# Recognising a strand edge on an IrrE N-terminal-like protein

The surface covered by this binder belongs to an IrrE N-terminal-like domain-containing protein from Pedobacter. It consists of an isoleucine-rich strand, the helix beside it and several flanking loops. Such a surface offers backbone hydrogen bonds along the strand edge and room for side-chain packing on either side.

Target sequence: MPVVPLEIKKRNTLRGLFASIPDLKPFEQVIDILFSEFYSKDAIIIIDSQINSSHLAQTPRNMLSRNFELYIGIREREDPLDVLWSIFHEYGHLLQDRPTDQELIEGTYAKYLRELDAWGLGETKFLEFDILKPYLNNFKTYRTMCQNSYVVDR

Starting design, a 70-residue minibinder: DIERELRRQLRRYFYRRYGDYRDMRIYFYDDYFQLIVITRDGRRHYIYGDFYFDNGRLRVRLYIIFIDRR

Backbone model:
Amino acid sequence: MPVVPLEIKKRNTLRGLFASIPDLKPFEQVIDILFSEFYSKDAIIIIDSQINSSHLAQTPRNMLSRNFELYIGIREREDPLDVLWSIFHEYGHLLQDRPTDQELIEGTYAKYLRELDAWGLGETKFLEFDILKPYLNNFKTYRTMCQNSYVVDR
Amino acid sequence: DIERELRRQLRRYFYRRYGDYRDMRIYFYDDYFQLIVITRDGRRHYIYGDFYFDNGRLRVRLYIIFIDRR
Repeated sequence: MPVVPLEIKKRNTLRGLFASIPDLKPFEQVIDILFSEFYSKDAIIIIDSQINSSHLAQTPRNMLSRNFELYIGIREREDPLDVLWSIFHEYGHLLQDRPTDQELIEGTYAKYLRELDAWGLGETKFLEFDILKPYLNNFKTYRTMCQNSYVVDR
Repeated sequence: DIERELRRQLRRYFYRRYGDYRDMRIYFYDDYFQLIVITRDGRRHYIYGDFYFDNGRLRVRLYIIFIDRR
């Protein structure tokens, strides 16, 4: 049964990502590791110029689905490195168990707590990379902005 | 024919997920295929996938999609 080798998946993904966002190239080794982790969980990676945010979805089984869909939104990012910070957030979601129904509903406290937990897990992963240490304040600023924008109304 | 069956499955997937499409081209490589789809709104989708046989049936899976602006 032919299975695309991981190195080929990563090569094709990174080539396309850096064609879209050249400023991420210096962080190629970090992104290579993160994408390896997503692919190890049987993900599809979707680099989407139509959306300005990233998210991780667990897909219902269908003919062409993988277990996870990682959407990387690249539309109108104020700072290209915000894309990388958003990938760390979604990596946090990759480590979480399946969400409960309440955790899926926008505006609930349960969803807010799940988002906060994903940021904490993503930051822990961020800190494994020495090359990223100079950007810790940038990462935390982006994290704080995202957490502060969440509205609990349910 | 592998190509014919791939086209059938990918047409079904794209119609189900995105509606009708304007054009679709498939490029085969040793370990993967690349698909370029132009949807009716003119957006280009660059899609990478693999295929395998399961009990004699061709199965298709995607692993990358790049969605470009028009």

All verdicts on binding are computed from predicted structures, not measured.

Initially, Y63, I65 and I67 in the binder's fourth strand pair with the backbone of target I45, I47 and S49. The binder's third strand reaches the target's N-terminus, and its first helix meets target L64. Each step modifies the best design so far and is compared with it.

## 1. R61H, L62Y, I67Q and R69E

Together, these replacements are predicted to weaken binding greatly. They span the fourth strand and following loop, where binder R61 and L62 contact target R66, binder I67 lies against target I46 and D48, and binder R69 hydrogen-bonds to target S49. The variant has no reliable bound model, and no single replacement can be blamed. None is kept.

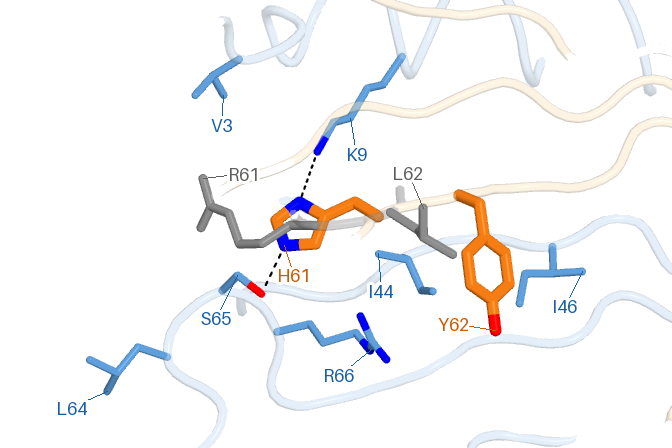
R61H and L62Y near target I44, L64 and R66, with old side chains gray, new ones orange and target residues blue. These views use one predicted model apiece and draw its polar contacts as dashes; only those that persist from model to model count as bonds in the text.

## 2. D31G

D31G is predicted to be damaging and is dropped. The aspartate, in a binder loop, rests against target P5 and I8, whereas glycine only grazes target V3 and V4. Removing the side chain probably sacrifices packing and may loosen the loop.

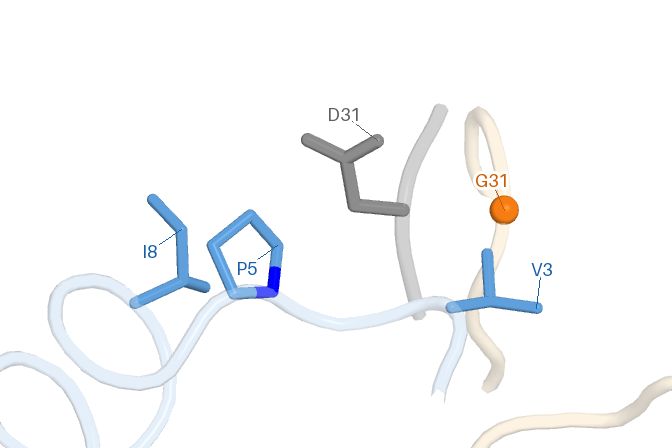
D31G beside target V3, P5 and I8.

## 3. Q9R

Weaker binding is predicted for Q9R, in the first helix, so glutamine stays. It only brushes target L64, and arginine finds no lasting partner. Elsewhere, binder R17 loses its links to target E69 and Y71, and binder V60 leaves target L64, suggesting an indirect cost through a shift of the helix.

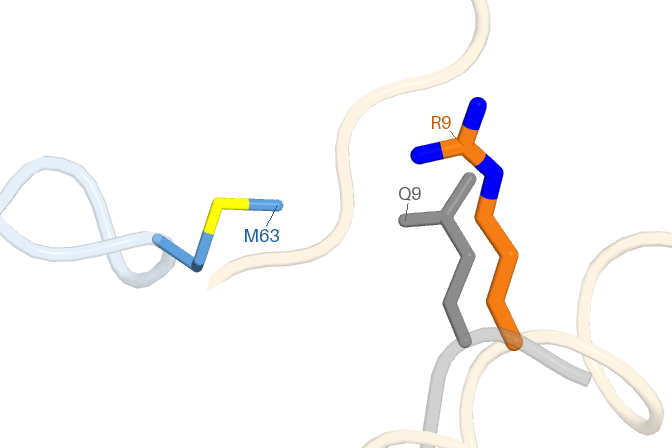
Q9R near target M63.

## 4. R61K

R61K is predicted to be severely damaging and is discarded. This fourth-strand arginine lies against target R66 despite their shared positive charge; with lysine, the binder cannot be placed reliably. Flat guanidinium groups can stack on each other, so arginine may offer a shape that lysine cannot supply with charge alone.

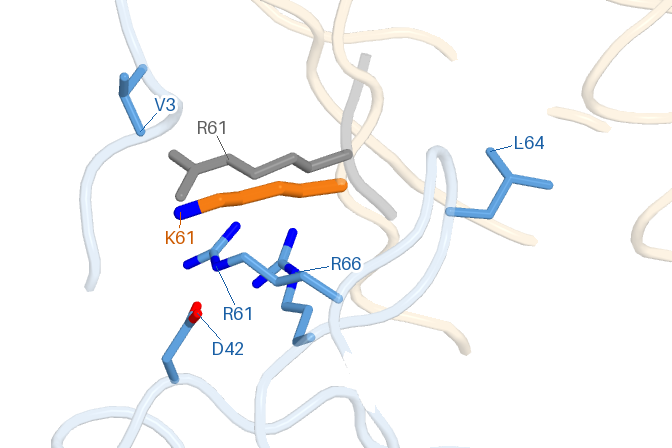
Binder R61K among target V3, D42, L64 and R66.

## 5. Q9Y, D50W, V60F and F66Y

Predicted binding weakens sharply with these aromatic replacements, which are rejected. Beforehand, binder D50 bonds to the backbone of target V4 and forms a salt bridge with target R66. Binder Q9 and V60 lie by target L64, and binder F66 covers target T13, G16 and I47. Added bulk may crowd these sites, but there is no dependable model to show where.

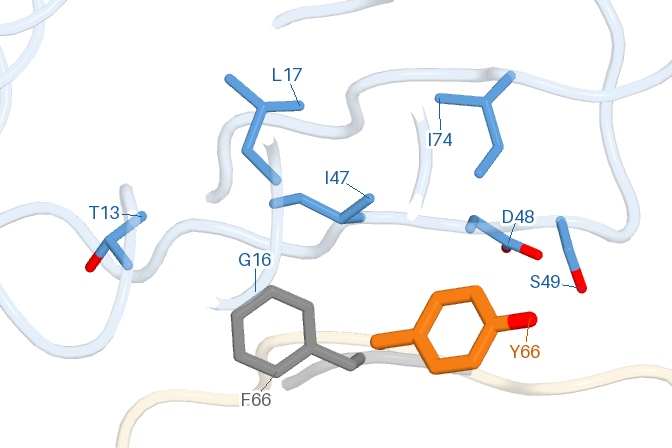
F66Y, overlaid on the earlier pose, near target T13, G16 and I47.

## 6. Y13L and Y63I

This pair is predicted to be highly damaging, so both tyrosines remain. Binder Y13 leans on target L64, while binder Y63 nestles among target V4, K9 and Y39 and hydrogen-bonds to target N12. The variant's placement is uncertain. Smaller aliphatic groups may fail to replace the broad rings, though the two effects cannot be separated.

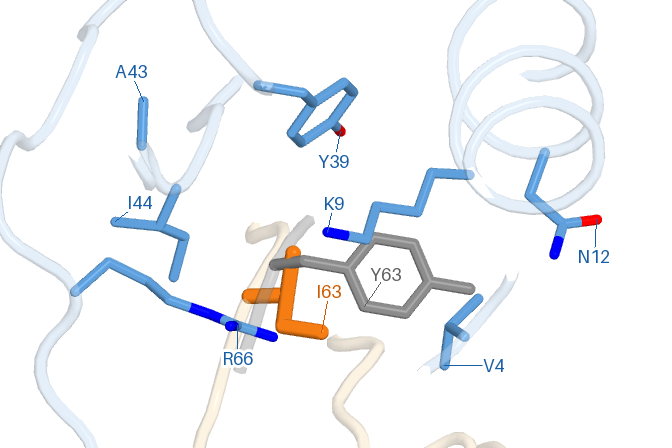
Y63I, overlaid on the earlier pose, among target V4, K9, N12 and Y39.

## 7. Y52H, L62G, I64L and R69N

Much weaker binding is predicted, and the set is dropped. The original binder residues contact target M1, L64, T13 and S49, respectively; their successors cannot be located with confidence. Glycine might make the fourth strand too flexible, but nothing isolates that effect.

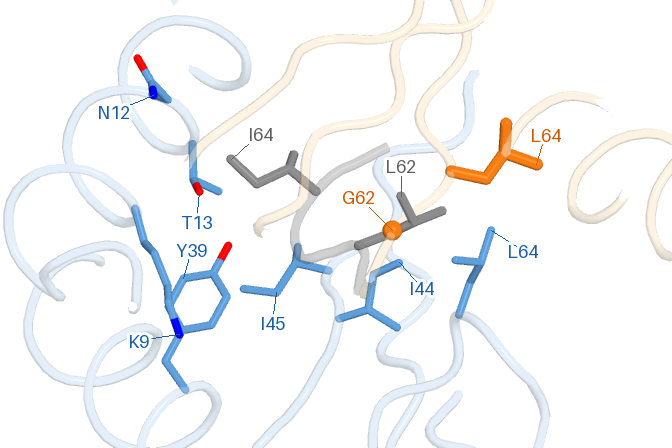
I64L and L62G, overlaid on the earlier pose, near target T13, I44 and L64.

## 8. R61K and D68H

These replacements are predicted to weaken binding greatly and are not retained. Binder D68, in the last loop, only skims target S49 and Q50 beforehand, and no credible complex emerges afterwards. R61K alone has a similar effect in step 4, so disturbing its contact with target R66 could suffice; little is learned about D68H.

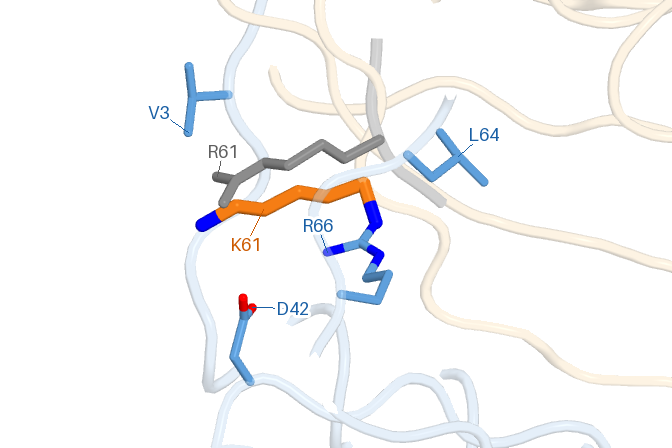
R61K near target D42, L64 and R66.

## 9. I67V

A large loss of binding is predicted for I67V, and isoleucine stays. Binder I67 fits against target I46 and D48 while its backbone pairs with target I47 and S49. Valine is just one carbon shorter, yet gives no trustworthy arrangement. Reduced packing may contribute, but the contacts do not explain so large an effect.

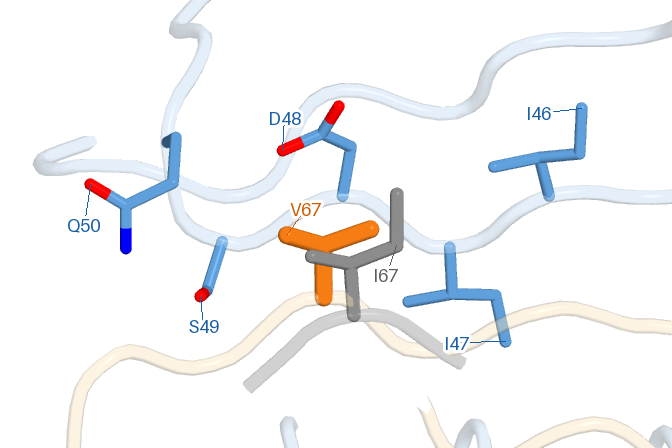
I67V alongside target I46, I47, D48 and S49.

## 10. R17L

R17L is predicted to strengthen binding and is carried forward. In the first helix, arginine's salt bridge to target E69 and hydrogen bond to target Y71 give way to leucine packing against target M63. Binder Y13 gains a hydrogen bond to that methionine's backbone, although binder Y13, V60 and L62 stop packing against target L64.

Exposed polar pairs compete with water and often yield little net benefit. A nonpolar contact with methionine plausibly suits this edge of the site better.

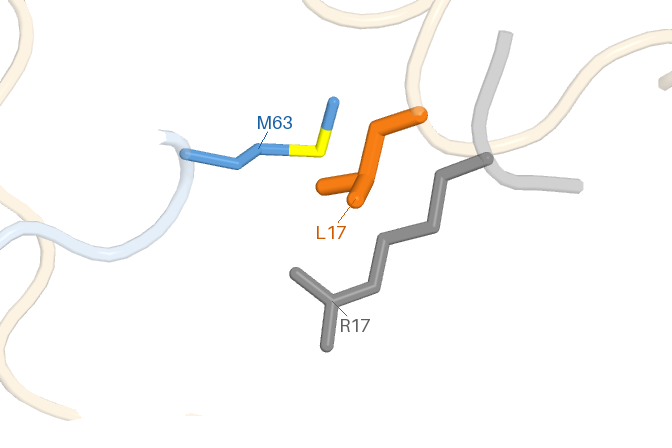
R17L beside target M63, with the old binder overlaid on the new pose.

## 11. R70N

R70N is predicted to be tolerated, leaving binding about the same, and is not adopted. Neither residue holds a steady target contact from the binder's C-terminus, which probably explains the indifference. Binder Y32 loses contact with target N12 at no evident cost.

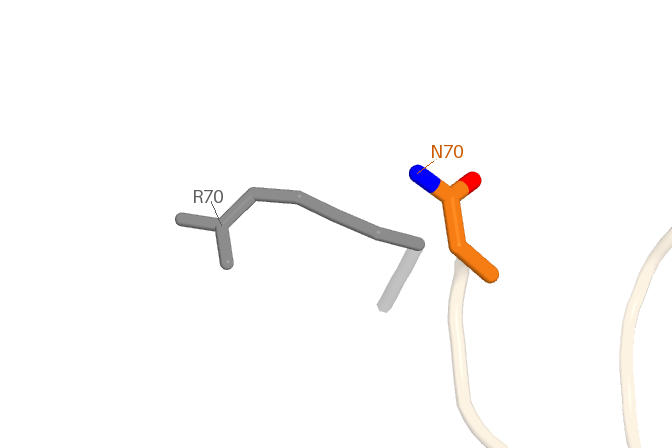
R70N, with no target residue close enough to draw.

## 12. D31L, D50F, F51Y and Y63F

The combination is predicted to be very damaging and is set aside. In the best design so far, binder D31 touches target I8, binder D50 and Y63 both meet target V4, and binder F51 grazes target M1. A ring at binder position 50 might crowd the target's N-terminal segment, although no reliable model is available to check this.

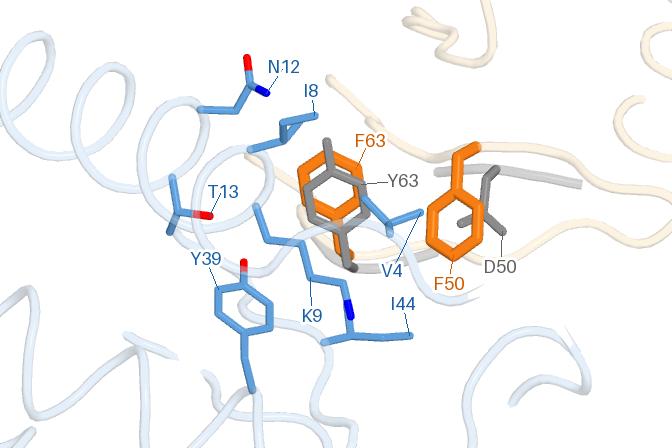
Y63F and D50F among target V4, K9, N12 and Y39.

## 13. Y32Q, R43T, L62I and I64N

Binding is predicted to weaken steeply, so none of these is kept. Binder Y32 and I64 had covered I8, N12 and T13 on the target helix, while binder R43 and L62 met target Q50 and R66, respectively. The new contacts are unresolved. Polar amides may be poor substitutes for the groups lying on that helix.

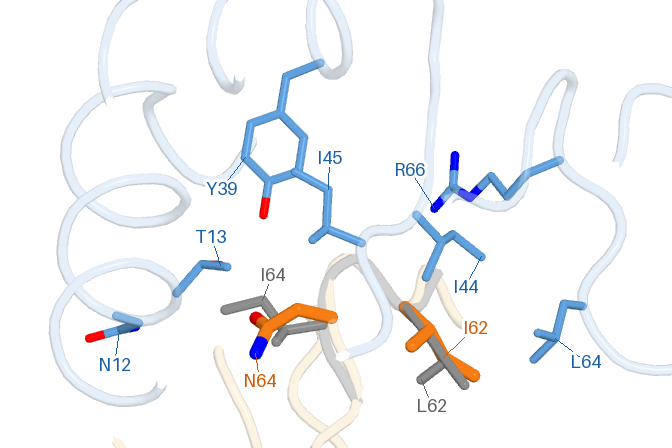
I64N and L62I near target N12, T13, I44 and R66.

## 14. Y32W, Y63F, I64L and R70N

This set is predicted to be advantageous and gives the new best design so far. Binder W32 adds target V4 to its contacts with target I8 and N12, and binder L64 reaches target I45 as well as N12 and T13. Binder F63 gives up the hydrogen bond to target N12 but preserves ring packing and strand pairing. Binder N70 remains free.

Broader nonpolar packing seems to outweigh lost hydrogen bonds, including those from binder D50 and R69, though no replacement earns individual credit. Y63F and I64L both appear in earlier rejected sets, showing that a poor combination need not condemn its members.

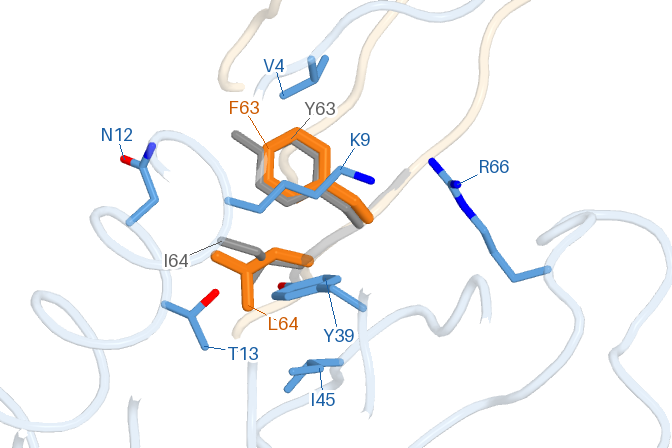
Y63F and I64L against target V4, N12, T13, Y39 and I45.

## 15. D50S and R69K

Predicted binding is essentially unchanged, and the pair is not carried forward. Binder D50 packs against target V4 and forms a salt bridge with target R66, whereas serine merely brushes target P2 and V4. Binder K69 gains a backbone hydrogen bond to target S49. Either the salt bridge matters little or the gains offset its loss.

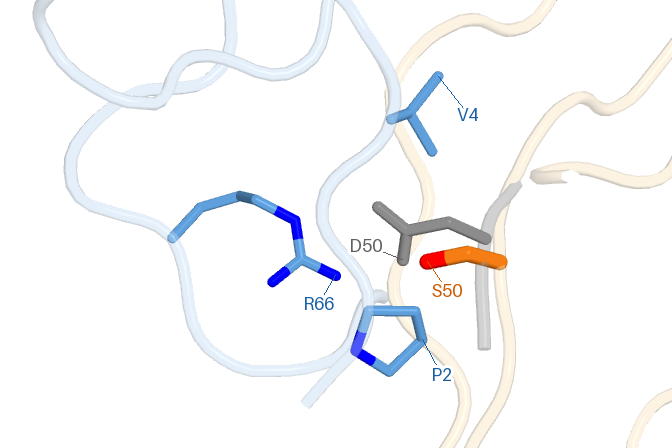
D50S near target P2, V4 and R66.

## 16. Y48K, D50A, F66I and D68E

These replacements are predicted to be tolerated but bring no advantage, so they are left behind. Binder K48 adds a hydrogen bond to target N12, and binder A50 trades target V4 and R66 for P2. Binder I66 keeps target I47 but loses T13 and G16, while binder E68 keeps its backbone bond to target S49. New polar contacts may balance the reduced packing.

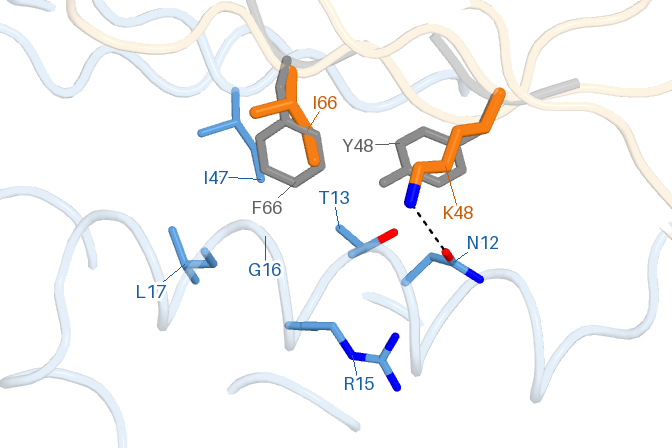
F66I and Y48K beside target N12, T13, G16 and I47.

## 17. Y48R, D50H, L62A and L64T

Severe damage to binding is predicted, and the set is discarded. Binder Y48 and L64 had shared target N12, with the leucine also reaching target T13 and I45; binder D50 and L62 had engaged target R66. Threonine may be too small and polar to replace that leucine, but the complex is too uncertain to establish a cause.

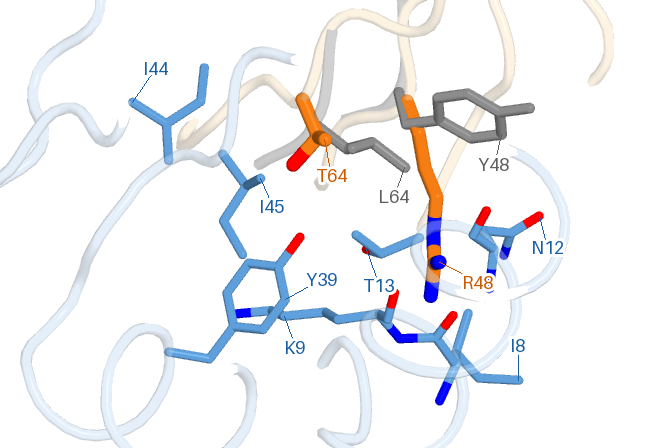
L64T and Y48R, overlaid on the earlier pose, near target N12, T13 and I45.

## 18. Y13F and L62P

Stronger binding is predicted for this pair, and both are kept. Binder F13 loses the hydrogen bond to target M63 but packs against both target M63 and L64, as binder L17 now does too. Binder P62 retains the backbone bond to target R66 and gains contact with target I44. Binder R43 and Y52 also acquire hydrogen bonds to target Q50 and S65, respectively.

Proline often disrupts strands, but here its ring may fix a useful backbone shape. The benefit could come from either replacement or both.

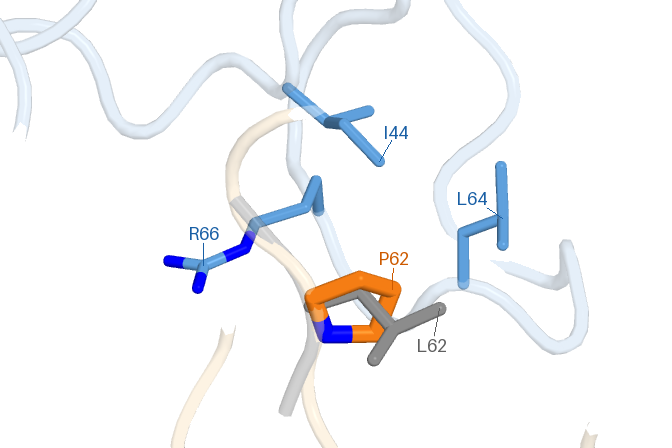
L62P among target I44, L64 and R66.

## 19. I67H

I67H is predicted to weaken binding and is rejected. Histidine preserves the backbone pairing and the contact with target D48, but no longer rests on target Q50. Binder L17 also loses target L64, and binder F66 loses target L17. Isoleucine, which favors strands, may seat this segment better.

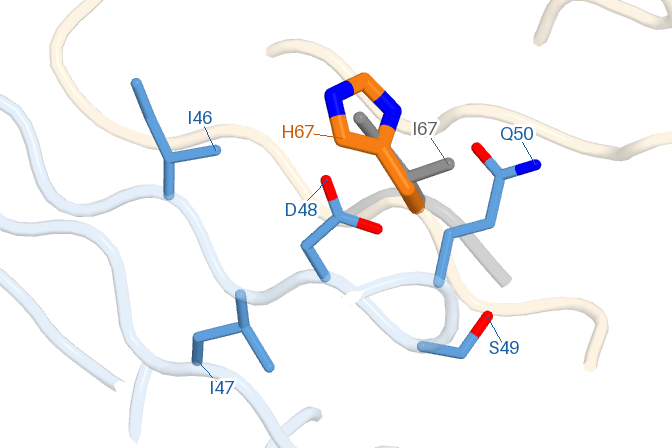
I67H alongside target I47, D48, S49 and Q50.

## The resulting design

The best design overall comes from step 18 and carries Y13F, R17L, Y32W, L62P, Y63F, I64L and R70N. Its interface is modelled with confidence, and it is predicted to bind far more strongly than the starting design.

Final sequence: DIERELRRQLRRFFYRLYGDYRDMRIYFYDDWFQLIVITRDGRRHYIYGDFYFDNGRLRVRPFLIFIDRN

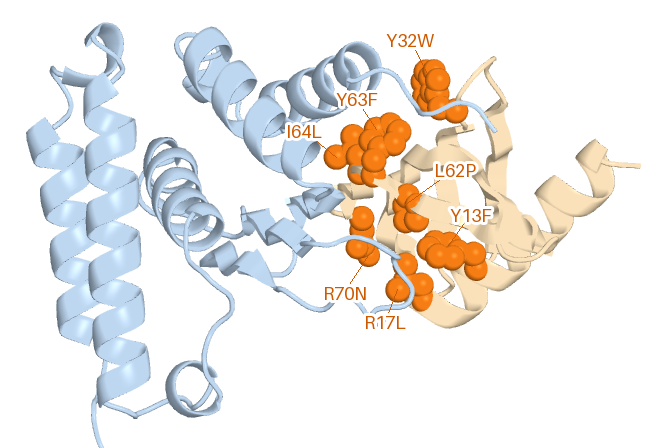
The final complex, with the target pale blue, the binder pale orange and side chains that differ from the start as orange spheres.

## What this target wants from a binder

The predictions favor a binder strand whose positions 63, 65 and 67 pair with the backbone of target I45, I47 and S49. Nonpolar side chains surround this pairing: an aromatic ring at binder 63 among target V4, K9 and Y39, leucine at 64 against the target helix, and isoleucine at 65, never varied, over target I44 and I46. Binder 66 accepts phenylalanine or, in one combination, isoleucine. Single replacements argue for keeping binder I67, and binder R61 beside target R66.

On the flanks, the models favor leucine at binder 17 against target M63. Binder F13, W32 and P62 extend the nonpolar packing, although their support comes only from combinations. Binder 70 appears permissive, and 50 tolerates small residues in the sets tried.

The predictions argue against the binder replacements R61K and I67V, conservative as they look, and less strongly against Q9R, D31G and I67H. Rings at binder 50 and polar residues at binder 64 also deserve caution, since they occur only in combinations predicted to be highly damaging.